# Shaping a nanobody against a bacterial PRD protein

Our target is a PRD domain-containing protein from Bacillales. The site we are looking at spreads across several helices and their neighbouring loops.

Here is the target: MEGKVQELYRKSENYELCVEVMQFTENLLRQEHIQTTDAQKLSLLSHLSAMVYRSTHKERIEPIDKHLFQEVSKQSIEMAEKVCNRLTDLHEDEKYLLSIHFETAKMKD

And here is the starting binder, a 123-residue nanobody: EVQLVESGGGLVQPGGSLRLSCAASGFSFSDYFMSWVRQAPGKGLEWIGTINLGGLKIYNPSLKSLVTISRDNSKNTLYLQMNSLRAEDTATYYCAAQLGSLFEPLYFDDAYWGQGTTVTVSS

Modelled complex:
């Protein structure tokens, strides 16, 4: 796990920013009383690393069909928006992709 | 070595059903988002759906009524059940694994791909 974590931070191509965003996200999860497994944390970091990469290289995702996320809670989307706002040059739809990590963590299964 | 091996493709009549499998090895299958994607002859990739490590499923809306994705972490296997098949469902079907993403648009190369299995729906 530690070696994979270091690899993911490096792949973001902005190591310190990725660490900061991951810490911000973990603090947000704690504030919302959402627990995550180690597997979920690694999955989340993989996603955040990709977001930092896209922000750093100005490589926006394609627009997504927001209808796909209509069952995701408002809480999860709002948490994701706060995290996305820590980065620049992201497509506005990034919050929907990130929100599934928070929604999944709330499911306890 | 990481491997994803799709199976279960073949020739099926219109209206028929088919169950595809994707056997995974060489990585921690239960930790990954797993997706099915297809490519019809001469066309681009079409995302079918994704099941994540927590069991959350999201489907392409145009295909949702025709397909069911499931996974069995004890067997490291991903499944795609397809029903009411039509000629336009003729395609090569791929499974993909991504650590933390729903779709292929990641610029990280954490995605693993299978070689595909071909489904032909003959009319």
């Amino acid at each position: 796990m530690e070696g994979k974590v270091q690899e993911l931070y490096r792949k973001s191509e902005n190591y310190e920013l990725c660490v900061e965003v991951m810490q911000f996200t973990e603090n947000l999860l704690r504030q919302e009383h959402i627990q995550t497994t180690d597997a979920q944390k690694l999955s989340l970091l993989s996603h955040l690393s990709a977001m930092v990469y896209r922000s750093t290289h100005k490589e926006r995702i394609e627009p997504i069909d927001k209808h796909l996320f209509q069952e995701v809670s408002k809480q999860s989307i709002e948490m994701a928006e706060k995290v996305c706002n820590r980065l620049t040059d992201l497509h506005e739809d990034e919050k929907y992709l990130l929100s599934i990590h928070f929604e999944t963590a709330k499911m306890k299964d | 070595e990481v491997q994803l091996v799709e199976s279960g493709g073949g020739l099926v009549q219109p209206g028929g059903s088919l169950r595809l499998s994707c056997a995974a090895s060489g990585f921690s299958f239960s930790d990954y988002f797993m997706s099915w994607v297809r490519q019809a002859p001469g066309k681009g990739l079409e995302w079918i759906g994704t099941i994540n490590l927590g069991g959350l499923k999201i489907y392409n809306p145009s295909l949702k009524s025709l397909v069911t994705i499931s996974r069995d972490n004890s067997k490291n296997t991903l499944y795609l059940q397809m029903n009411s098949l039509r000629a336009e469902d003729t395609a090569t079907y791929y499974c993909a694994a991504q650590l933390g993403s729903l779709f292929e648009p990641l610029y990280f190369d954490d995605a693993y791909w299978g070689q595909g299995t071909t489904v032909t729906v003959s009319s």

Every structure and every change in binding you will see is computed, and none is measured at the bench. Numbering runs sequentially along each chain, without an antibody scheme. Each step edits the best binder so far, which we call the parent sequence.

## The hydrophobic patch and its surroundings

We begin with I58P, L102V, L106W and Y107T. Binder Ile58 and Leu102 rest against target Phe69 and Ile100, with Ile58 also reaching target Leu68. Binder Tyr107 grazes the surface, and Leu106 has no steady partner.

These edits seem to diminish predicted affinity sharply, and the binder can no longer be placed reliably. Proline may distort the CDR2 strand, but we cannot separate the four changes.

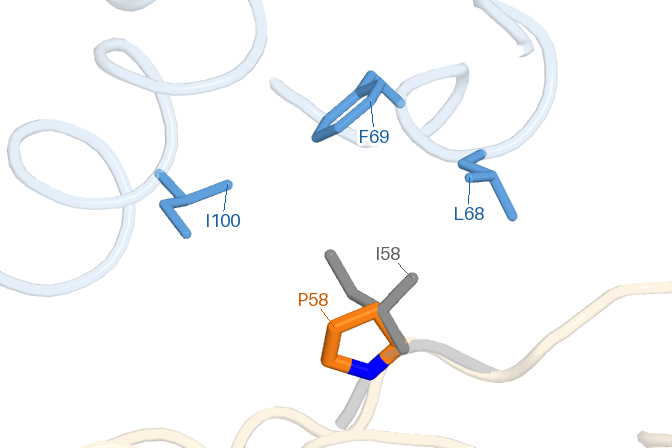
I58P is overlaid on the parent's pose beside target Leu68, Phe69 and Ile100, with the old side chain gray, the new one orange and target residues blue. Throughout, dashed lines are the polar contacts of just the one model drawn; a bond that most other predictions lack is treated as absent in the text.

Next come N52L, G54S, G100L and L102M. Binder Asn52 hydrogen-bonds to target Thr104, which binder Gly54 brushes. The binder's Gly100 backbone bonds to target His47 and His101, and its Leu102 covers the hydrophobic patch.

Basically, this set pushes predicted binding far downward. No dependable pose emerges; perhaps leucine cannot fit where glycine approaches the histidines.

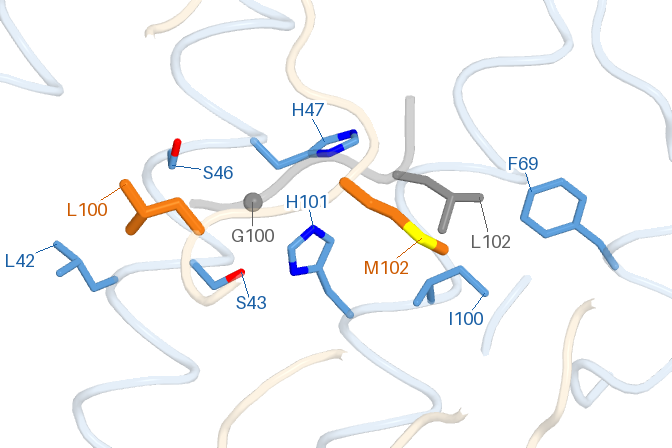
G100L and L102M appear with target residues including His47, Phe69, Ile100 and His101.

Now take L56Y, L106Q, F108R and D110W. Binder Leu56 touches target Met107, while binder Leu106 is free. Target Lys11 lies against binder Phe108 and forms a salt bridge with binder Asp110.

Against the parent sequence, the prediction is far worse, with no trustworthy pose. Removing an acid and adding arginine near a lysine plausibly turns attraction into repulsion.

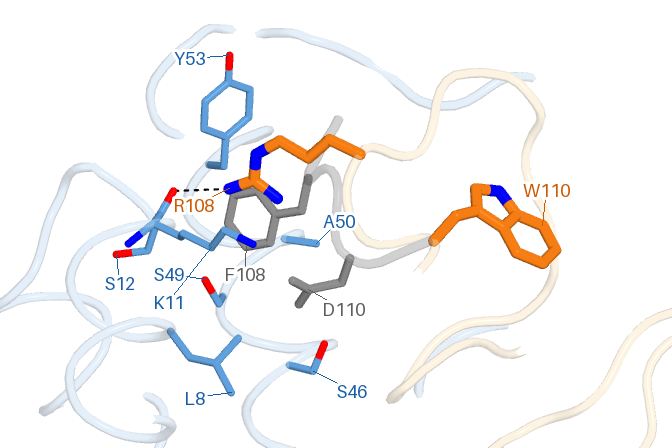
F108R and D110W are shown near target Lys11, Ala50 and Tyr53.

This step combines I58Y, L102I, F103N and L106Q. Binder Ile58 and Leu102 sit on the patch, Leu106 is unengaged, and Phe103 meets target Leu68 and Leu97.

Note that the combination greatly weakens predicted affinity. The pose becomes uncertain, possibly because three hydrophobic contacts are disturbed at once.

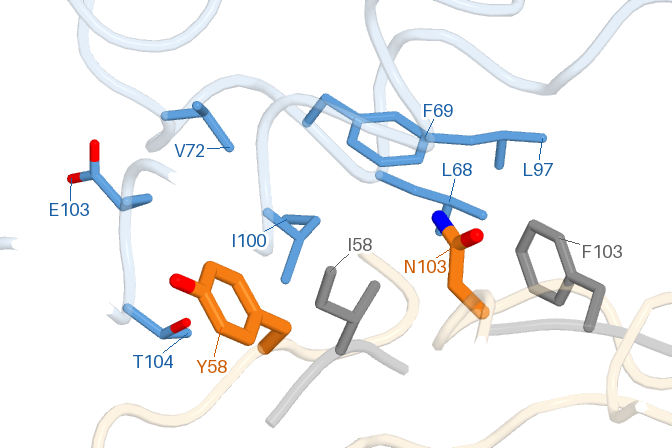
I58Y and F103N appear beside target Leu68, Phe69, Leu97 and Ile100.

Then we have Y59L and L102R. Binder Tyr59 skims target Leu68, while binder Leu102 contacts target Phe69 and Ile100.

The pair seems to diminish modelled affinity severely, leaving no reliable pose. Burying arginine's charge among nonpolar side chains is a likely cost.

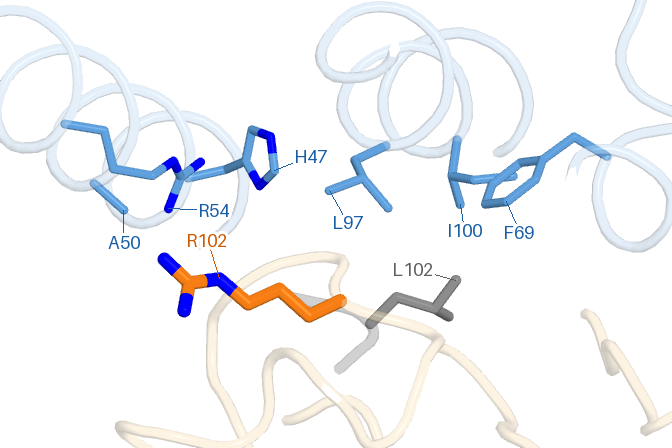
L102R is shown with target residues including Arg54, Phe69 and Ile100.

## Around target Thr104 and the neighbouring helix

Still working from the starting binder, we make N52S and G54A. Binder Asn52 hydrogen-bonds to target Thr104, and binder Gly54 only brushes that region.

Basically, these edits push predicted binding upward, and both enter the parent sequence. Binder Ser52 keeps the hydrogen bond, and both new residues nestle against target Thr104, suggesting a closer fit. Elsewhere, binder Lys64 gains a salt bridge to target Glu71, while binder Asp110 loses its bridge to target Lys11 but escapes the like charge of target Glu7.

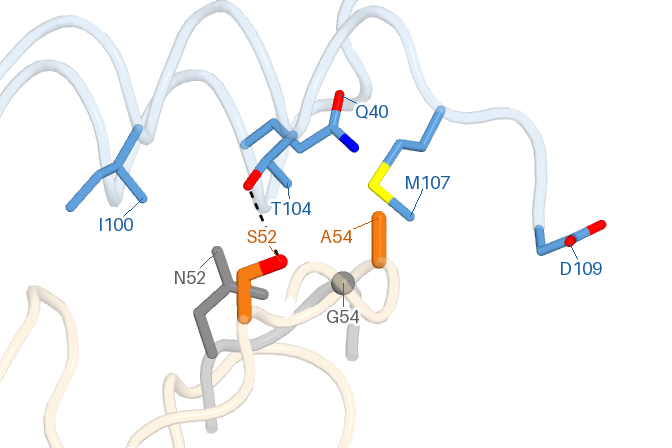
G54A and N52S appear near target Gln40, Thr104 and Met107.

Now consider F33H and L53I. Binder Phe33 leans on target Ile100 and His101, and binder Leu53 on target Ala39, Gln40 and Thr104.

Compared with the parent sequence, predicted binding is much worse. The histidine bonds to target Ser43 instead, the isoleucine retains only target Gln40, and binder Ser52 lets go of target Thr104. One new hydrogen bond apparently cannot repay those losses.

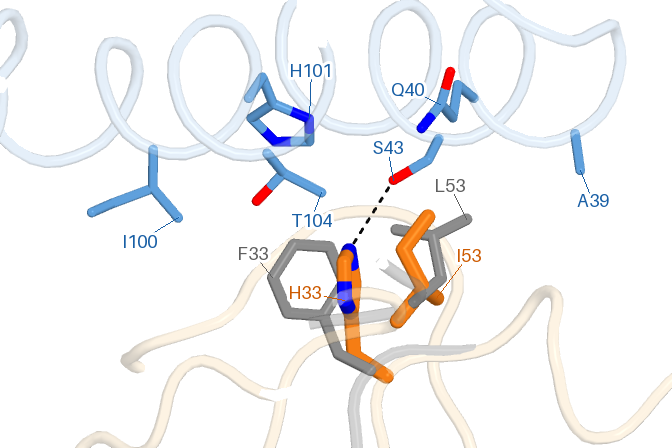
L53I and F33H are shown with target Gln40, Ser43, His101 and Thr104.

Next are F33T, A54T, Y107I and F108S. Binder Phe33 and Ala54 hold the contacts just described, and Phe108 now has none that persists. Binder Tyr107 lies against target Ala50 and Tyr53 and bonds to the target backbone at Lys11 and Ser49.

Note that this set strongly weakens expected affinity. No convincing pose remains, and the loss of two engaged aromatic rings may be why.

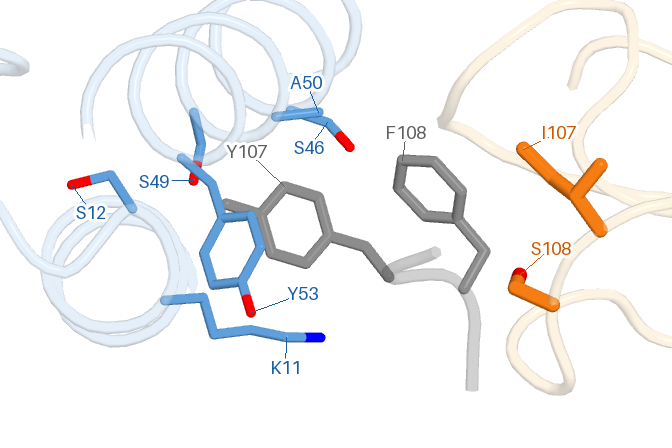
Y107I and F108S are overlaid on the parent's pose near target Lys11, Ser49, Ala50 and Tyr53.

We turn to A54G, I58L, L99E and Y107D. Alongside binder Ala54 and Tyr107, this changes Ile58, on target Leu68 and Ile100, and binder Leu99, on target Leu42, Ser43 and Ser46.

The edits seem to diminish predicted affinity. The pose shifts, neither new acid finds a steady partner, and the glycine makes only glancing contact. Those charged side chains probably favor water over the surfaces their predecessors covered.

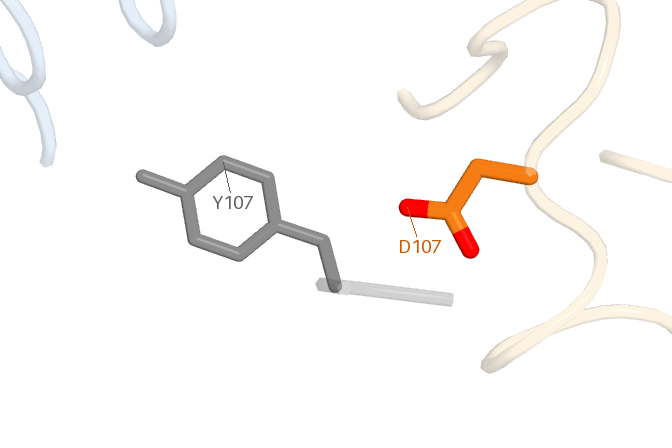
Y107D is shown with the old binder overlaid on the new pose and no target residue close enough to draw.

## CDR3 and the surface around target Leu97 and Ile100

What about A54I with E104Q? Binder Ala54 sits against target Thr104, and binder Glu104 just reaches target His47.

Basically, the pair pushes computed binding steeply downward, and the pose is unresolved. Isoleucine may be too bulky for alanine's place, though its effect is not isolated.

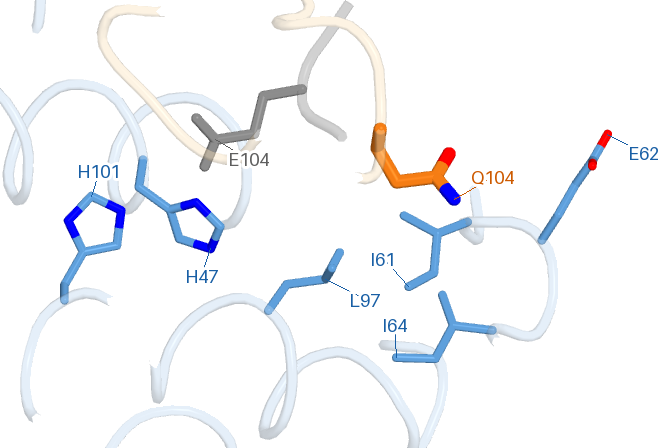
E104Q appears among target His47, Ile61, Ile64 and Leu97.

Next we make S101E and E104L. Binder Ser101 has no lasting contact, and Glu104 has only its light touch on target His47.

Against the parent sequence, the prediction is better, so both edits carry forward. In a shifted pose, binder Glu101 forms a salt bridge with target Lys11 and touches target Ala50. Binder Leu104 takes over target Leu97 from binder Phe103. Either the charge pairing or the nonpolar match could explain the gain.

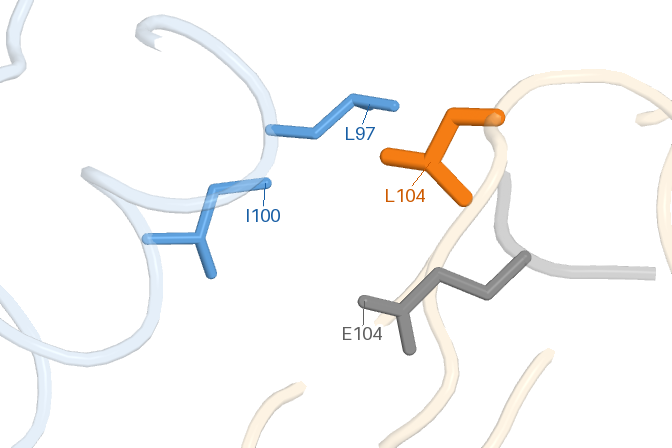
E104L is shown by target Leu97 and Ile100, with the old binder overlaid on the new pose.

Now come I58L and P105L. Binder Ile58 contacts target Ile100, while binder Pro105 has no regular partner.

Note that these edits leave predicted affinity about as it is, and the parent sequence stays. Binder Leu58 keeps the same contact, as you might expect of a conservative swap, and Leu105 finds nothing steady.

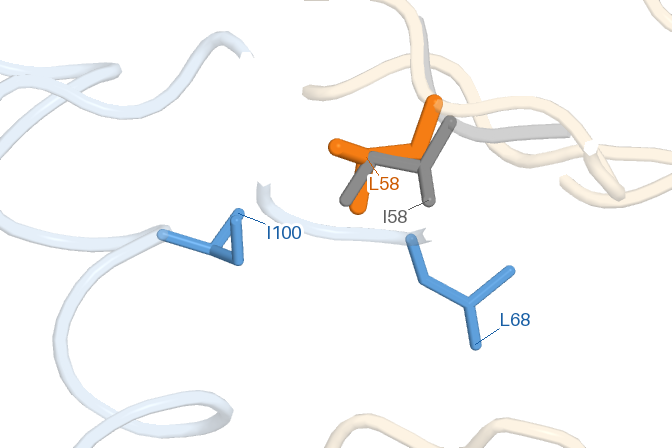
I58L appears beside target Leu68 and Ile100.

This step pairs F33L with P105L. Binder Phe33 rests on target Ile100 and His101, and binder Pro105 is still unengaged.

The pair seems to leave modelled affinity intact, and neither edit is kept. Binder Leu33 merely grazes target Ser43, while binder Leu105 reaches target Leu97, so a loss and a gain may cancel.

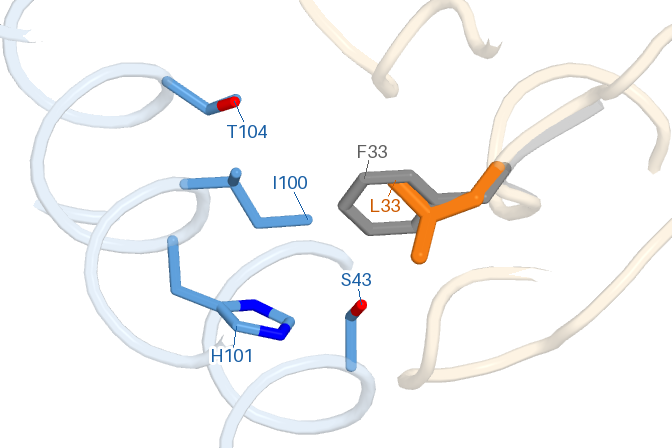
F33L is shown with target Ser43, Ile100, His101 and Thr104.

## The CDR2 edge near target Met107

Take L53K and L56W. Binder Leu53 covers target Ala39, Gln40 and Thr104; binder Leu56 covers target Ile100, Glu103 and Met107.

Basically, these edits push expected binding far downward. With no credible pose, we can only infer that a charge or a large ring fits poorly where the leucines sit.

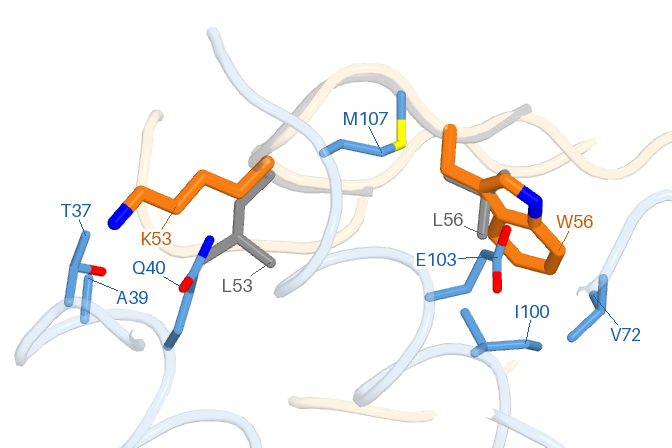
L56W and L53K are overlaid on the parent's pose near target Ala39, Gln40, Glu103 and Met107.

Then come F33V, L53F, L56K and G100A. These change the same two leucines, plus binder Phe33, against target Ile100 and His101, and binder Gly100, bonded to the target's histidine pair.

Relative to the parent sequence, predicted binding is far worse. The pose shifts, and binder Lys56 gains a salt bridge to target Asp109. But binder Val33 has no steady contact, and Ala100 and Ser52 lack the earlier hydrogen bonds, losses that probably outweigh the bridge.

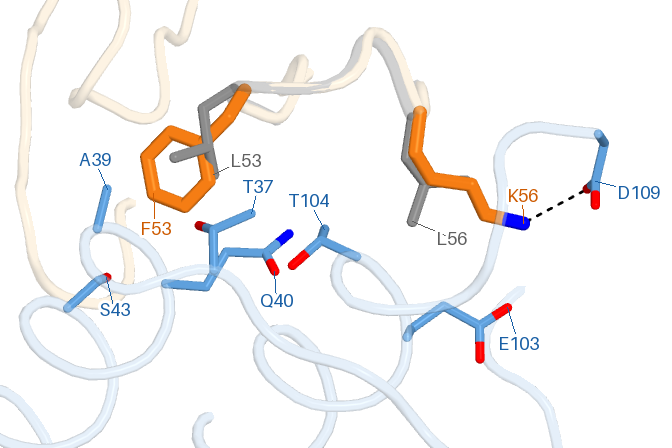
L56K and L53F appear near target Gln40 and Asp109, with the old binder overlaid on the new pose.

Now look at L56T and L102I. Binder Leu56 spans target Ile100, Glu103 and Met107. Binder Leu102 touches target Ile100 and bonds through its backbone to target His47.

Note that the pair weakens predicted affinity. The threonine contacts target Thr104 and Met107, and the isoleucine keeps target Ile100. However, the backbone bond disappears, as does binder Ser52's hydrogen bond, which suggests that side-chain shape helps align these polar contacts.

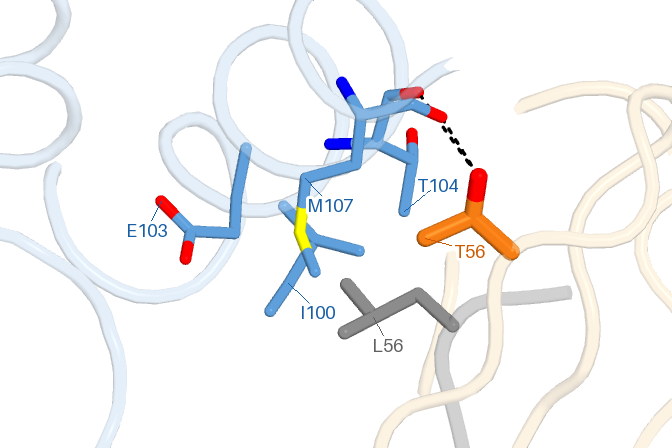
L56T is shown with target Ile100, Glu103, Thr104 and Met107.

## CDR3 near target Ala50

Our next edits are F29I, E101Q, P105L and D109P. Binder Phe29, Pro105 and Asp109 have no steady contacts, while Glu101 pairs with target Lys11 and touches target Ala50.

Together they seem to enhance predicted affinity, and all four join the parent sequence. Binder Gln101 gives up the salt bridge but stays on target Ala50. Binder Leu105 now meets target Ile61, Ile64 and Leu97, a plausible hydrophobic gain. Since P105L brings no improvement in its earlier pairings, the other edits may help position it, although binder Ile29 and Pro109 make no steady contact themselves.

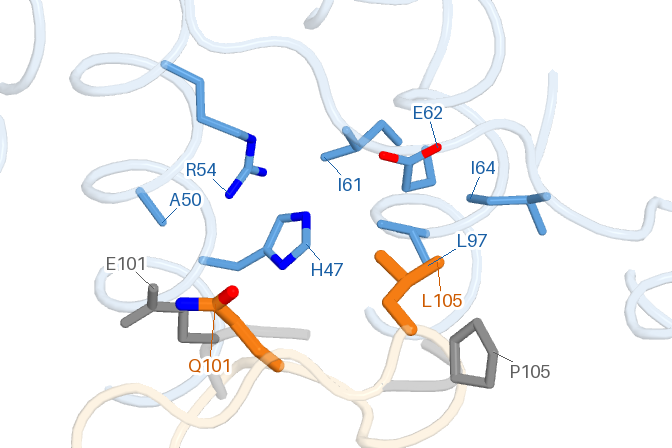
E101Q and P105L appear with target Ala50, Ile61, Ile64 and Leu97.

We follow with Q101E and F108V. Binder Gln101 rests on target Ala50, and binder Phe108 lacks a steady partner.

Basically, this pair moves predicted binding almost nowhere, and the parent sequence stands. The glutamate keeps target Ala50 without recovering its salt bridge, so charge here appears to matter little. Binder Leu105 loses target Leu97 at no evident cost.

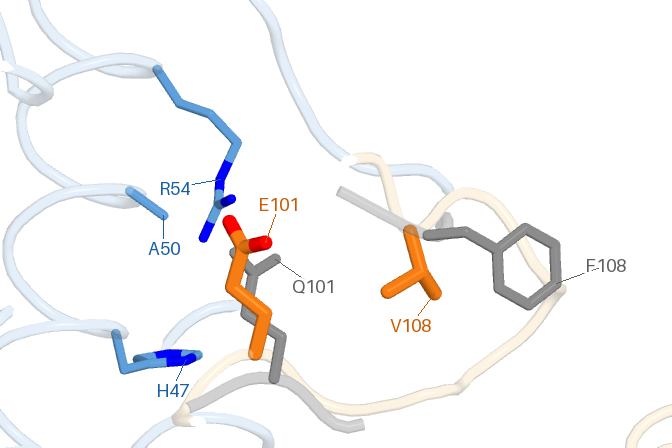
Q101E and F108V are shown near target His47, Ala50 and Arg54.

## The whole interface

The best design carries F29I, N52S, G54A, S101Q, E104L, P105L and D109P. It is predicted to bind far better than the start, with a confidently modelled interface.

Its sequence is: EVQLVESGGGLVQPGGSLRLSCAASGFSISDYFMSWVRQAPGKGLEWIGTISLAGLKIYNPSLKSLVTISRDNSKNTLYLQMNSLRAEDTATYYCAAQLGQLFLLLYFPDAYWGQGTTVTVSS

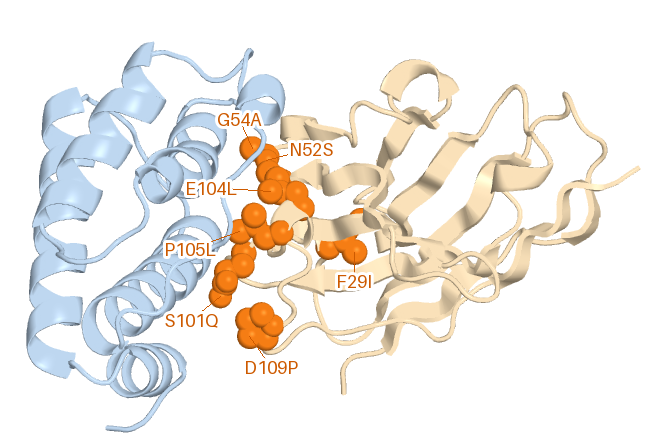
The final complex shows the target in pale blue and the binder in pale orange, with side chains that differ from the start as orange spheres.

So what does this target want? The predictions favor nonpolar cover for its Ile61, Ile64, Leu68, Leu97 and Ile100, supplied by binder Ile58, Leu102, Leu104 and Leu105. They favor keeping binder Leu99 and Gly100, whose backbones bond to target Ser43 and the histidine pair, respectively. Around target Thr104, they prefer the binder's small Ser52 and Ala54, flanked by Leu53 and Leu56.

There appears to be room for leucine at binder positions 33 and 58, and for glutamine or glutamate at 101. The predictions argue against charges at binder positions 99 and 102, anything larger than alanine at 54, and replacing Gly100 or the CDR2 leucines. Because every step changes several residues, each of these preferences remains an inference.